Biochemist: The target is a transposase IS200-like domain-containing protein from Pseudomonadota: MPRRPRLELPGFPLHITQRGVNRGAVFLDGADHSRYRALLVDALKTRDIALHAYALMTNHVHLLLTPPAPGTLSPAMRVLGQRYVPAFNRKHRRTDTLWEGGFKSCIVDLERYLLRVHRYIELNPVRAAMTTAAEDDQWSSARFSLGITADPTLSPHPAYLALGADPAGRAAYYRQWLNQGVTGE

The starting minibinder is: MTKEELKKLDIHELFAVIIQAAQKGDVEQFGLAKDVKFSHLDEDPGNYDDLKREVQQMYEELKEEMANR

This is the structural model for those sequences.
Amino acid sequence: MPRRPRLELPGFPLHITQRGVNRGAVFLDGADHSRYRALLVDALKTRDIALHAYALMTNHVHLLLTPPAPGTLSPAMRVLGQRYVPAFNRKHRRTDTLWEGGFKSCIVDLERYLLRVHRYIELNPVRAAMTTAAEDDQWSSARFSLGITADPTLSPHPAYLALGADPAGRAAYYRQWLNQGVTGE
Amino acid sequence: MTKEELKKLDIHELFAVIIQAAQKGDVEQFGLAKDVKFSHLDEDPGNYDDLKREVQQMYEELKEEMANR
């Protein structure tokens, strides 16, 4: 008897993680980061998946994204892996699996937790001691969220947009939000 | 999930369990996942004091919310 397909409500944000085998690096230089980000954008935009936040850590990735319908995310992530992994392996003369299995996903179905997940993602470089400030890491969405640079890969989530009427107001509010996550207040 | 199952998860998987527990109002699951995550973070060379404070605050807020119904 076939399993009943699991229905996911369209428009729910997902926190996505994917980790390298044996905690191994999935990016060895800036060109690797750039290639992954370009391929990610292509894979997501082809399927109308909105990317809200990301952090491309040395040995894993975090994404916050909203697929338009059930069944759209897995093909996008598959195409991304099919393009990135052979390029990484060829460049670095590897023959092994890169990712430890498939991506993990967690639905964020209450909006009040959206910004906590958003902050969790963008503070990972600070908490892992890769940088002192979130905006110093060029491979996360923090520079956009803090109003420092445009990031055309992103479709900001309504919870972030609701922080203010214009980009400067949203960035100022979000900076205070990030500071609370570092100082505890 | 049991404490033994949670111990097999990494710190980011545990964060996902915490968020899901918060969204469902599941105080017991939140508390177990939090304790396991803090134990894992104690072994990690990063600085997670601020994250621990945030997660503990979320836990206290959830407990109050569920107590007041």
């Amino acid at each position: 008897m076939p399993r009943r397909p699991r229905l996911e409500l369209p428009g729910f944000p997902l926190h996505i993680t994917q980790r390298g085998v044996n905690r191994g690096a999935v990016f060895l230089d800036g060109a690797d980061h750039s290639r992954y980000r370009a391929l990610l954008v292509d894979a997501l935009k082809t399927r109308d998946i909105a990317l809200h936040a990301y952090a491309l850590m040395t040995n894993h990735v975090h994404l916050l994204l909203t697929p338009p319908a059930p069944g759209t995310l897995s093909p996008a992530m598959r195409v991304l892996g099919q393009r990135y992994v052979p390029a990484f392996n060829r460049k670095h003369r590897r023959t092994d699996t890169l990712w430890e299995g498939g991506f993990k996903s967690c639905i964020v179905d209450l909006e009040r937790y959206l910004l906590r997940v958003h902050r969790y993602i963008e503070l990972n470089p600070v908490r892992a001691a890769m940088t002192t400030a979130a905006e110093d890491d060029q491979w996360s969405s923090a520079r956009f969220s803090l109003g420092i640079t445009a990031d055309p890969t992103l479709s900001p989530h309504p919870a972030y947009l609701a922080l203010g009427a214009d980009p400067a107001g949203r960035a100022a509010y979000y900076r205070q939000w990030l500071n609370q996550g570092v100082t505890g207040e | 999930m049991t404490k033994e199952e949670l111990k097999k998860l990494d710190i980011h998987e545990l964060f996902a369990v915490i968020i899901q527990a918060a969204q469902k109002g599941d105080v017991e699951q939140f508390g177990l996942a939090k304790d396991v995550k803090f134990s894992h973070l104690d072994e990690d060379p990063g600085n997670y004091d601020d994250l621990k404070r945030e997660v503990q605050q979320m836990y206290e807020e959830l407990k109050e919310e569920m107590a007041n119904r």

Structural biologist: Every structure and every effect on binding here comes from computation, not experiment.

Biochemist: Binder E65, in helix 4, forms a salt bridge with target R112. What does E65Y do?

Structural biologist: It is predicted to bind far worse, and the variant cannot be placed reliably on the target. Tyrosine lacks the negative charge that pairs with arginine, which is probably the problem.

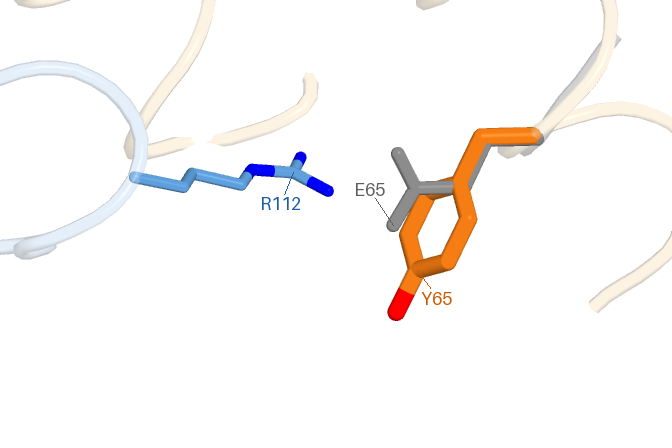
E65Y overlaid on the parent's pose near target R112, with the old side chain gray, the new one orange and target residues blue. These views use one predicted model apiece and draw its polar contacts as dashes; the text follows the consensus of the predictions, so the two can differ.

Biochemist: Binder R53, in the same helix, only grazes target T183 and G184. How about R53L?

Structural biologist: That is predicted to be neutral, so the parent sequence stays. Leucine just brushes target G184, suggesting that neither side chain contributes much here.

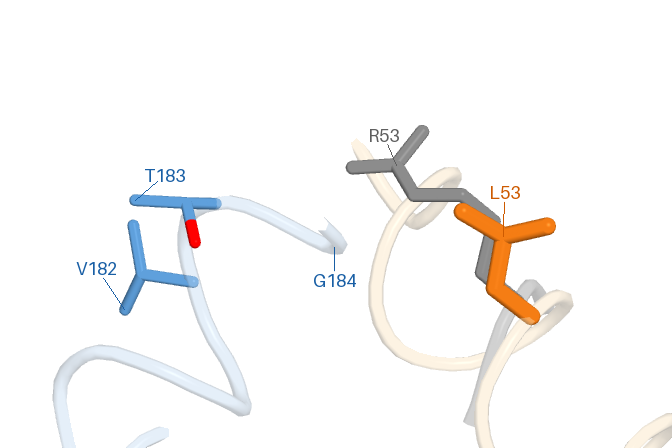
R53L beside target V182, T183 and G184.

Biochemist: Binder loop residue D10 rests against target R19 and forms a salt bridge with it. What happens with D10E?

Structural biologist: It ranks far worse, with no dependable binding arrangement. The charge is unchanged, so the extra methylene may put the carboxylate out of position.

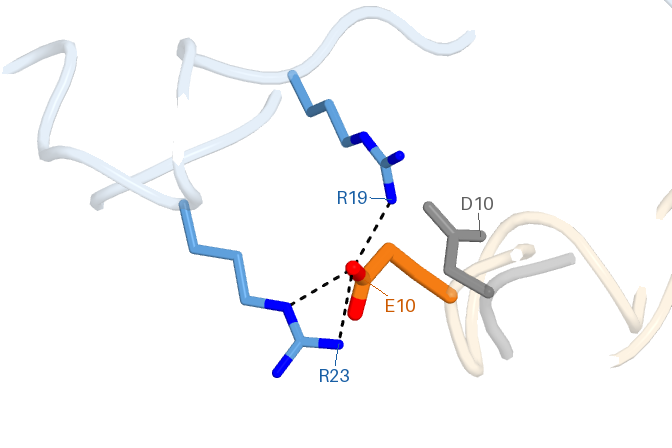
D10E with target R19 and R23.

Biochemist: In binder helix 2, F15 lies against target H15, V117 and Y120. How does F15W fare?

Structural biologist: It is expected to hurt greatly, and the binder's placement becomes uncertain. Tryptophan is still aromatic, but its double ring may be too large for this space.

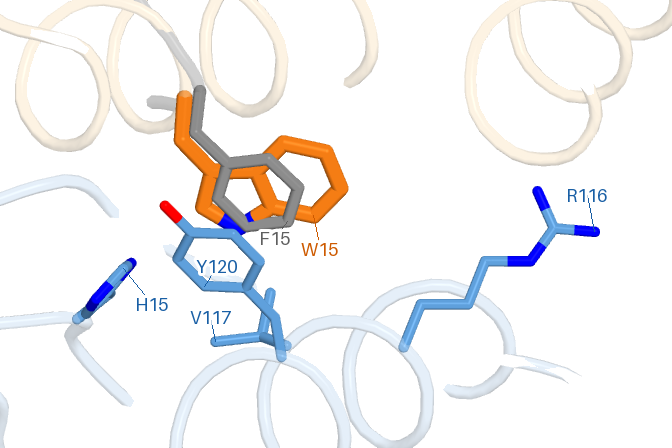
F15W among target H15, R116, V117 and Y120.

Biochemist: And F15S, at that same contact?

Structural biologist: This is also predicted to bind far worse, without a convincing complex. Small, polar serine presumably leaves the hydrophobic surface uncovered. Together, the two variants suggest a close fit for phenylalanine.

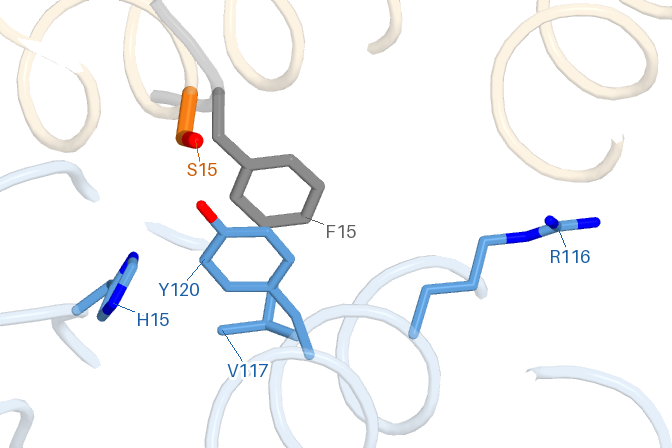
F15S overlaid on the parent's pose, with target H15, R116, V117 and Y120.

Biochemist: L41, in binder helix 3, has no consistent contact with the target. What about L41M?

Structural biologist: It ranks worse. Methionine makes no lasting contact either, but target Y120 loses its packing with binder H12 and its hydrogen bond with binder K37. The replacement may shift those side chains indirectly.

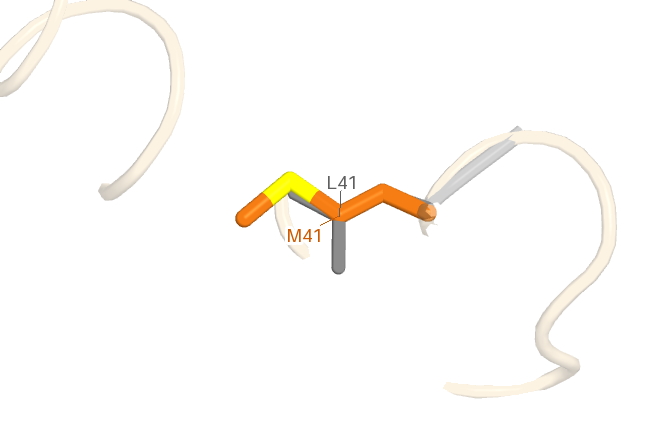
L41M, with no target residue close enough to draw.

Biochemist: Binder A16, in helix 2, touches target C106. What does A16K do?

Structural biologist: It is predicted to impair binding severely, and no trustworthy pose emerges. A long, positively charged side chain probably fits poorly where a methyl group sits, especially with target K104 nearby.

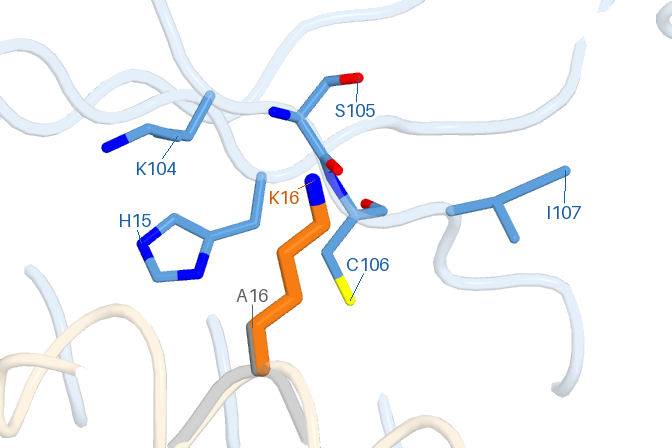
A16K overlaid on the parent's pose, with target H15 and K104 through I107.

Biochemist: In binder helix 4, M58 leans on target Y113 and R116. What about M58A?

Structural biologist: It is predicted to be strongly deleterious, leaving the binding geometry unresolved. Alanine is likely too short to reach the tyrosine ring and the arginine's hydrocarbon stem.

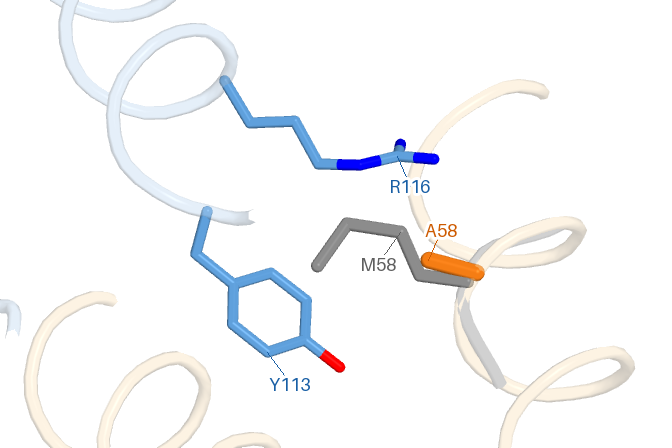
M58A overlaid on the parent's pose, beside target Y113 and R116.

Biochemist: Back at binder A16, against target C106, how does A16T fare?

Structural biologist: It is predicted to bind better, and this variant becomes the parent sequence. Threonine keeps the C106 contact, and its compact branch may fill the space more fully. The gain comes despite the loss of a salt bridge between binder E61 and target R116.

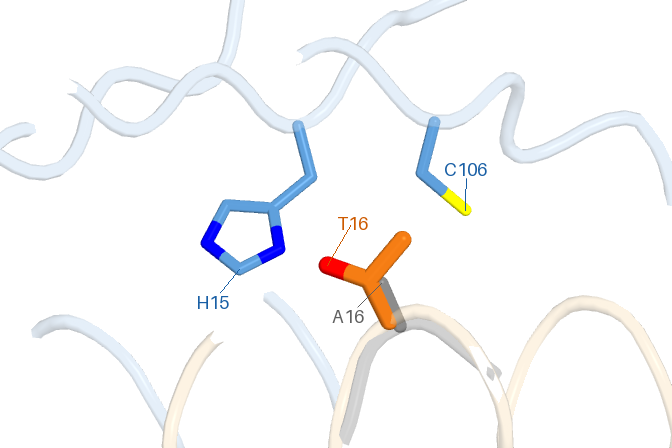
A16T beside target H15 and C106.

Biochemist: E5, in binder helix 1, makes no persistent target contact. What happens with E5M?

Structural biologist: It ranks far worse. Methionine does not engage the target either, yet binder E13 loses its salt bridge to target K104. Hydrogen bonds also disappear from binder Q23 to the target L110 backbone and from binder K37 to target Y120. The contacts do not explain how the effect spreads.

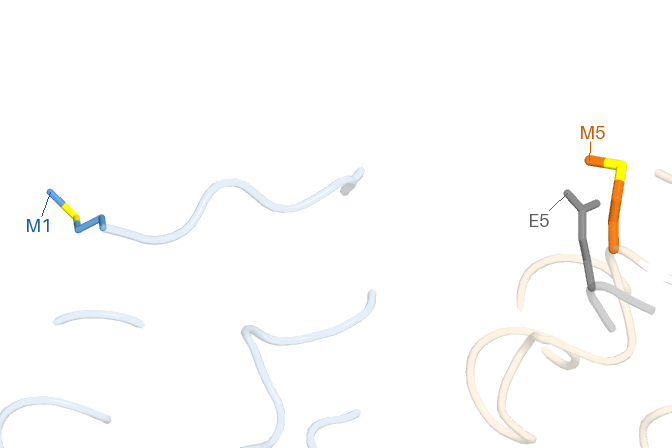
E5M with target M1.

Biochemist: In the current parent sequence, binder R53 hydrogen-bonds to the backbone of target T183. What about R53F?

Structural biologist: It ranks about the same and is not kept. The ring settles against target G184, perhaps trading one modest contact for another.

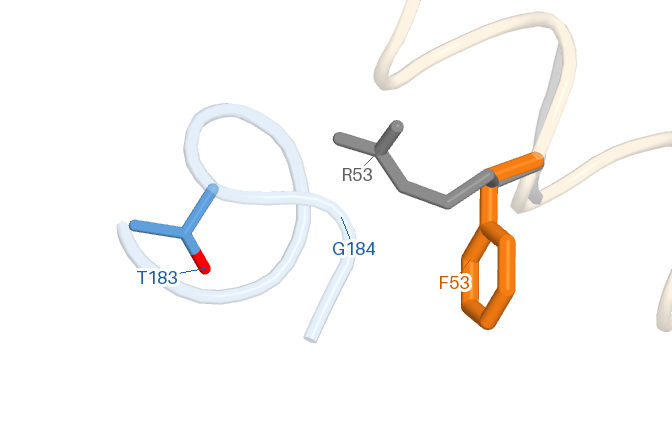
R53F beside target T183 and G184.

Biochemist: Binder K37, in helix 3, hydrogen-bonds to target Y120. What does K37R do?

Structural biologist: It is expected to hurt substantially. Arginine scarcely contacts Y120, while binder H12 and D50 lose their packing against target Y120 and G181, respectively. Binder E13 gains packing with target K104, and binder E61 regains its bridge to target R116, but these do not compensate. The broader guanidinium group may disturb the arrangement around Y120.

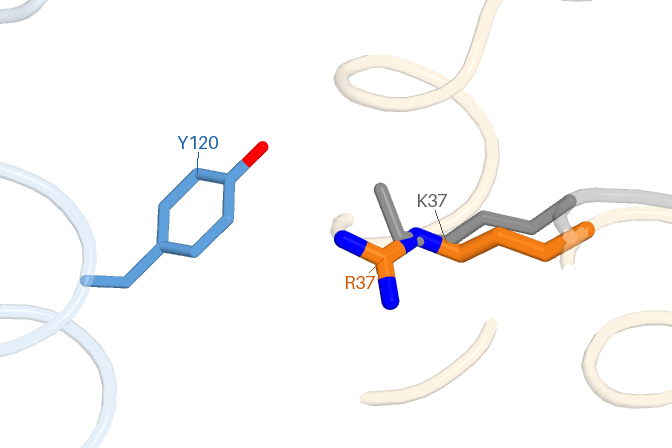
K37R next to target Y120.

Biochemist: Returning to binder D10 and its salt bridge with target R19, how about D10L?

Structural biologist: It is predicted to bind far worse, with no reliable placement. Leucine cannot form the bridge. Taken with D10E, this suggests that both charge and short reach matter.

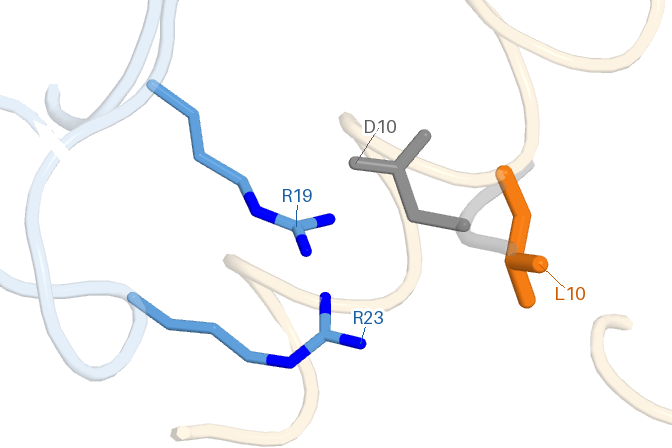
D10L overlaid on the parent's pose, near target R19 and R23.

Biochemist: Binder T16 sits against target C106. What happens with T16N?

Structural biologist: It is predicted to improve binding greatly and is carried into the parent sequence. Asparagine keeps the C106 contact and adds a hydrogen bond to target H15. Its amide seems to reach that partner without lysine's length or charge.

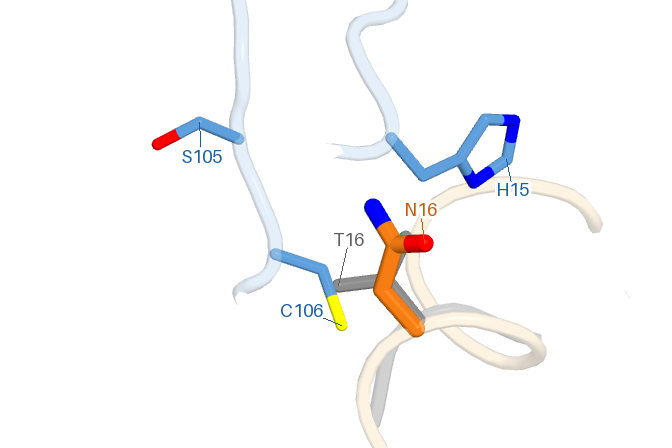
T16N with target H15, S105 and C106.

Biochemist: Binder H12, in helix 2, nestles against target H60, H62 and Y120, hydrogen-bonding to H60 and Y120. How does H12F fare?

Structural biologist: It ranks far worse. Phenylalanine touches target T17, H60 and H62, but both hydrogen bonds and the Y120 packing are gone. This site appears to need histidine's ring nitrogens as well as its flat shape.

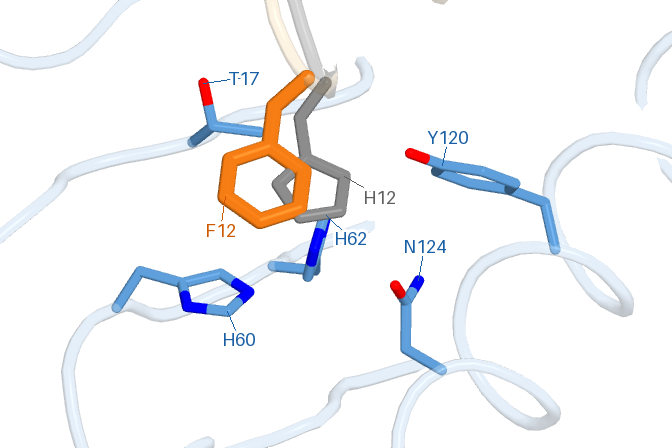
H12F among target T17, H60, H62, Y120 and N124.

Biochemist: Binder D50, in helix 4, contacts target G181 and V182. What does D50E do?

Structural biologist: It is expected to help, and joins the parent sequence. Glutamate keeps both contacts and extends to target T183 and G184. With the charge unchanged, longer reach is the likely benefit.

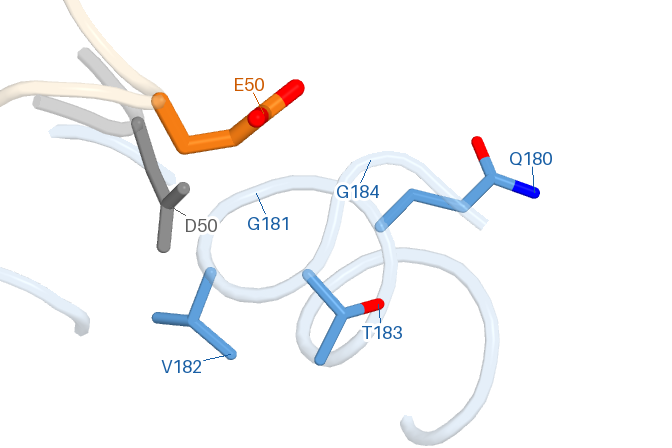
D50E alongside target Q180 through G184.

Biochemist: Which design is best overall?

Structural biologist: The one carrying A16N + D50E relative to the start. It ranks far better than the starting design, and its interface is predicted with confidence: MTKEELKKLDIHELFNVIIQAAQKGDVEQFGLAKDVKFSHLDEDPGNYDELKREVQQMYEELKEEMANR

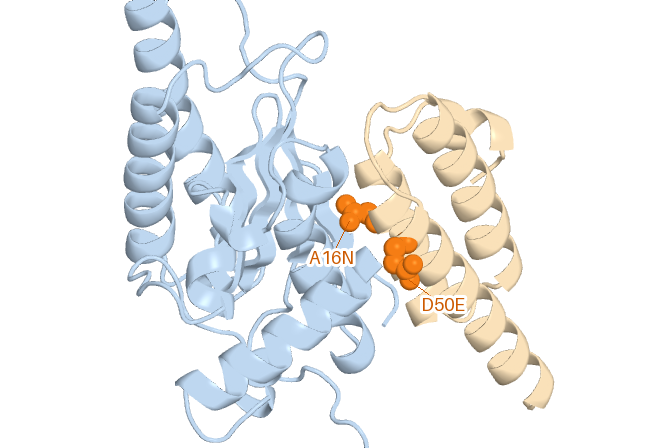
The final complex, with the target pale blue, the binder pale orange and side chains that differ from the start as orange spheres.

Biochemist: So what does this target want from a binder?

Structural biologist: The predictions favor a closely fitted helix 2, with H12 hydrogen-bonding to target H60 and Y120, F15 covering target V117 and Y120, and a compact amide at position 16 reaching target H15. Around it, they favor short, acidic D10 facing target R19, and K37 bonding to target Y120. In helix 4, they favor the longer E50 along target G181 through G184, hydrophobic M58 against target Y113 and R116, and acidic E65 opposite target R112.

The modelled interface also has binder Q23 hydrogen-bonding to the target backbone at I107, D109 and L110, and binder E54 pairing with target R116, R119 and R127, though no variant probes either position.

Binder position 53 tolerates leucine or phenylalanine. Elsewhere, the predictions argue against removing the charge at 10 or 65, resizing F15, stripping the polar atoms from H12, or putting a long, positive side chain at 16. Even conservative replacements such as D10E and K37R, or those outside the contact surface such as E5M and L41M, can impair predicted binding.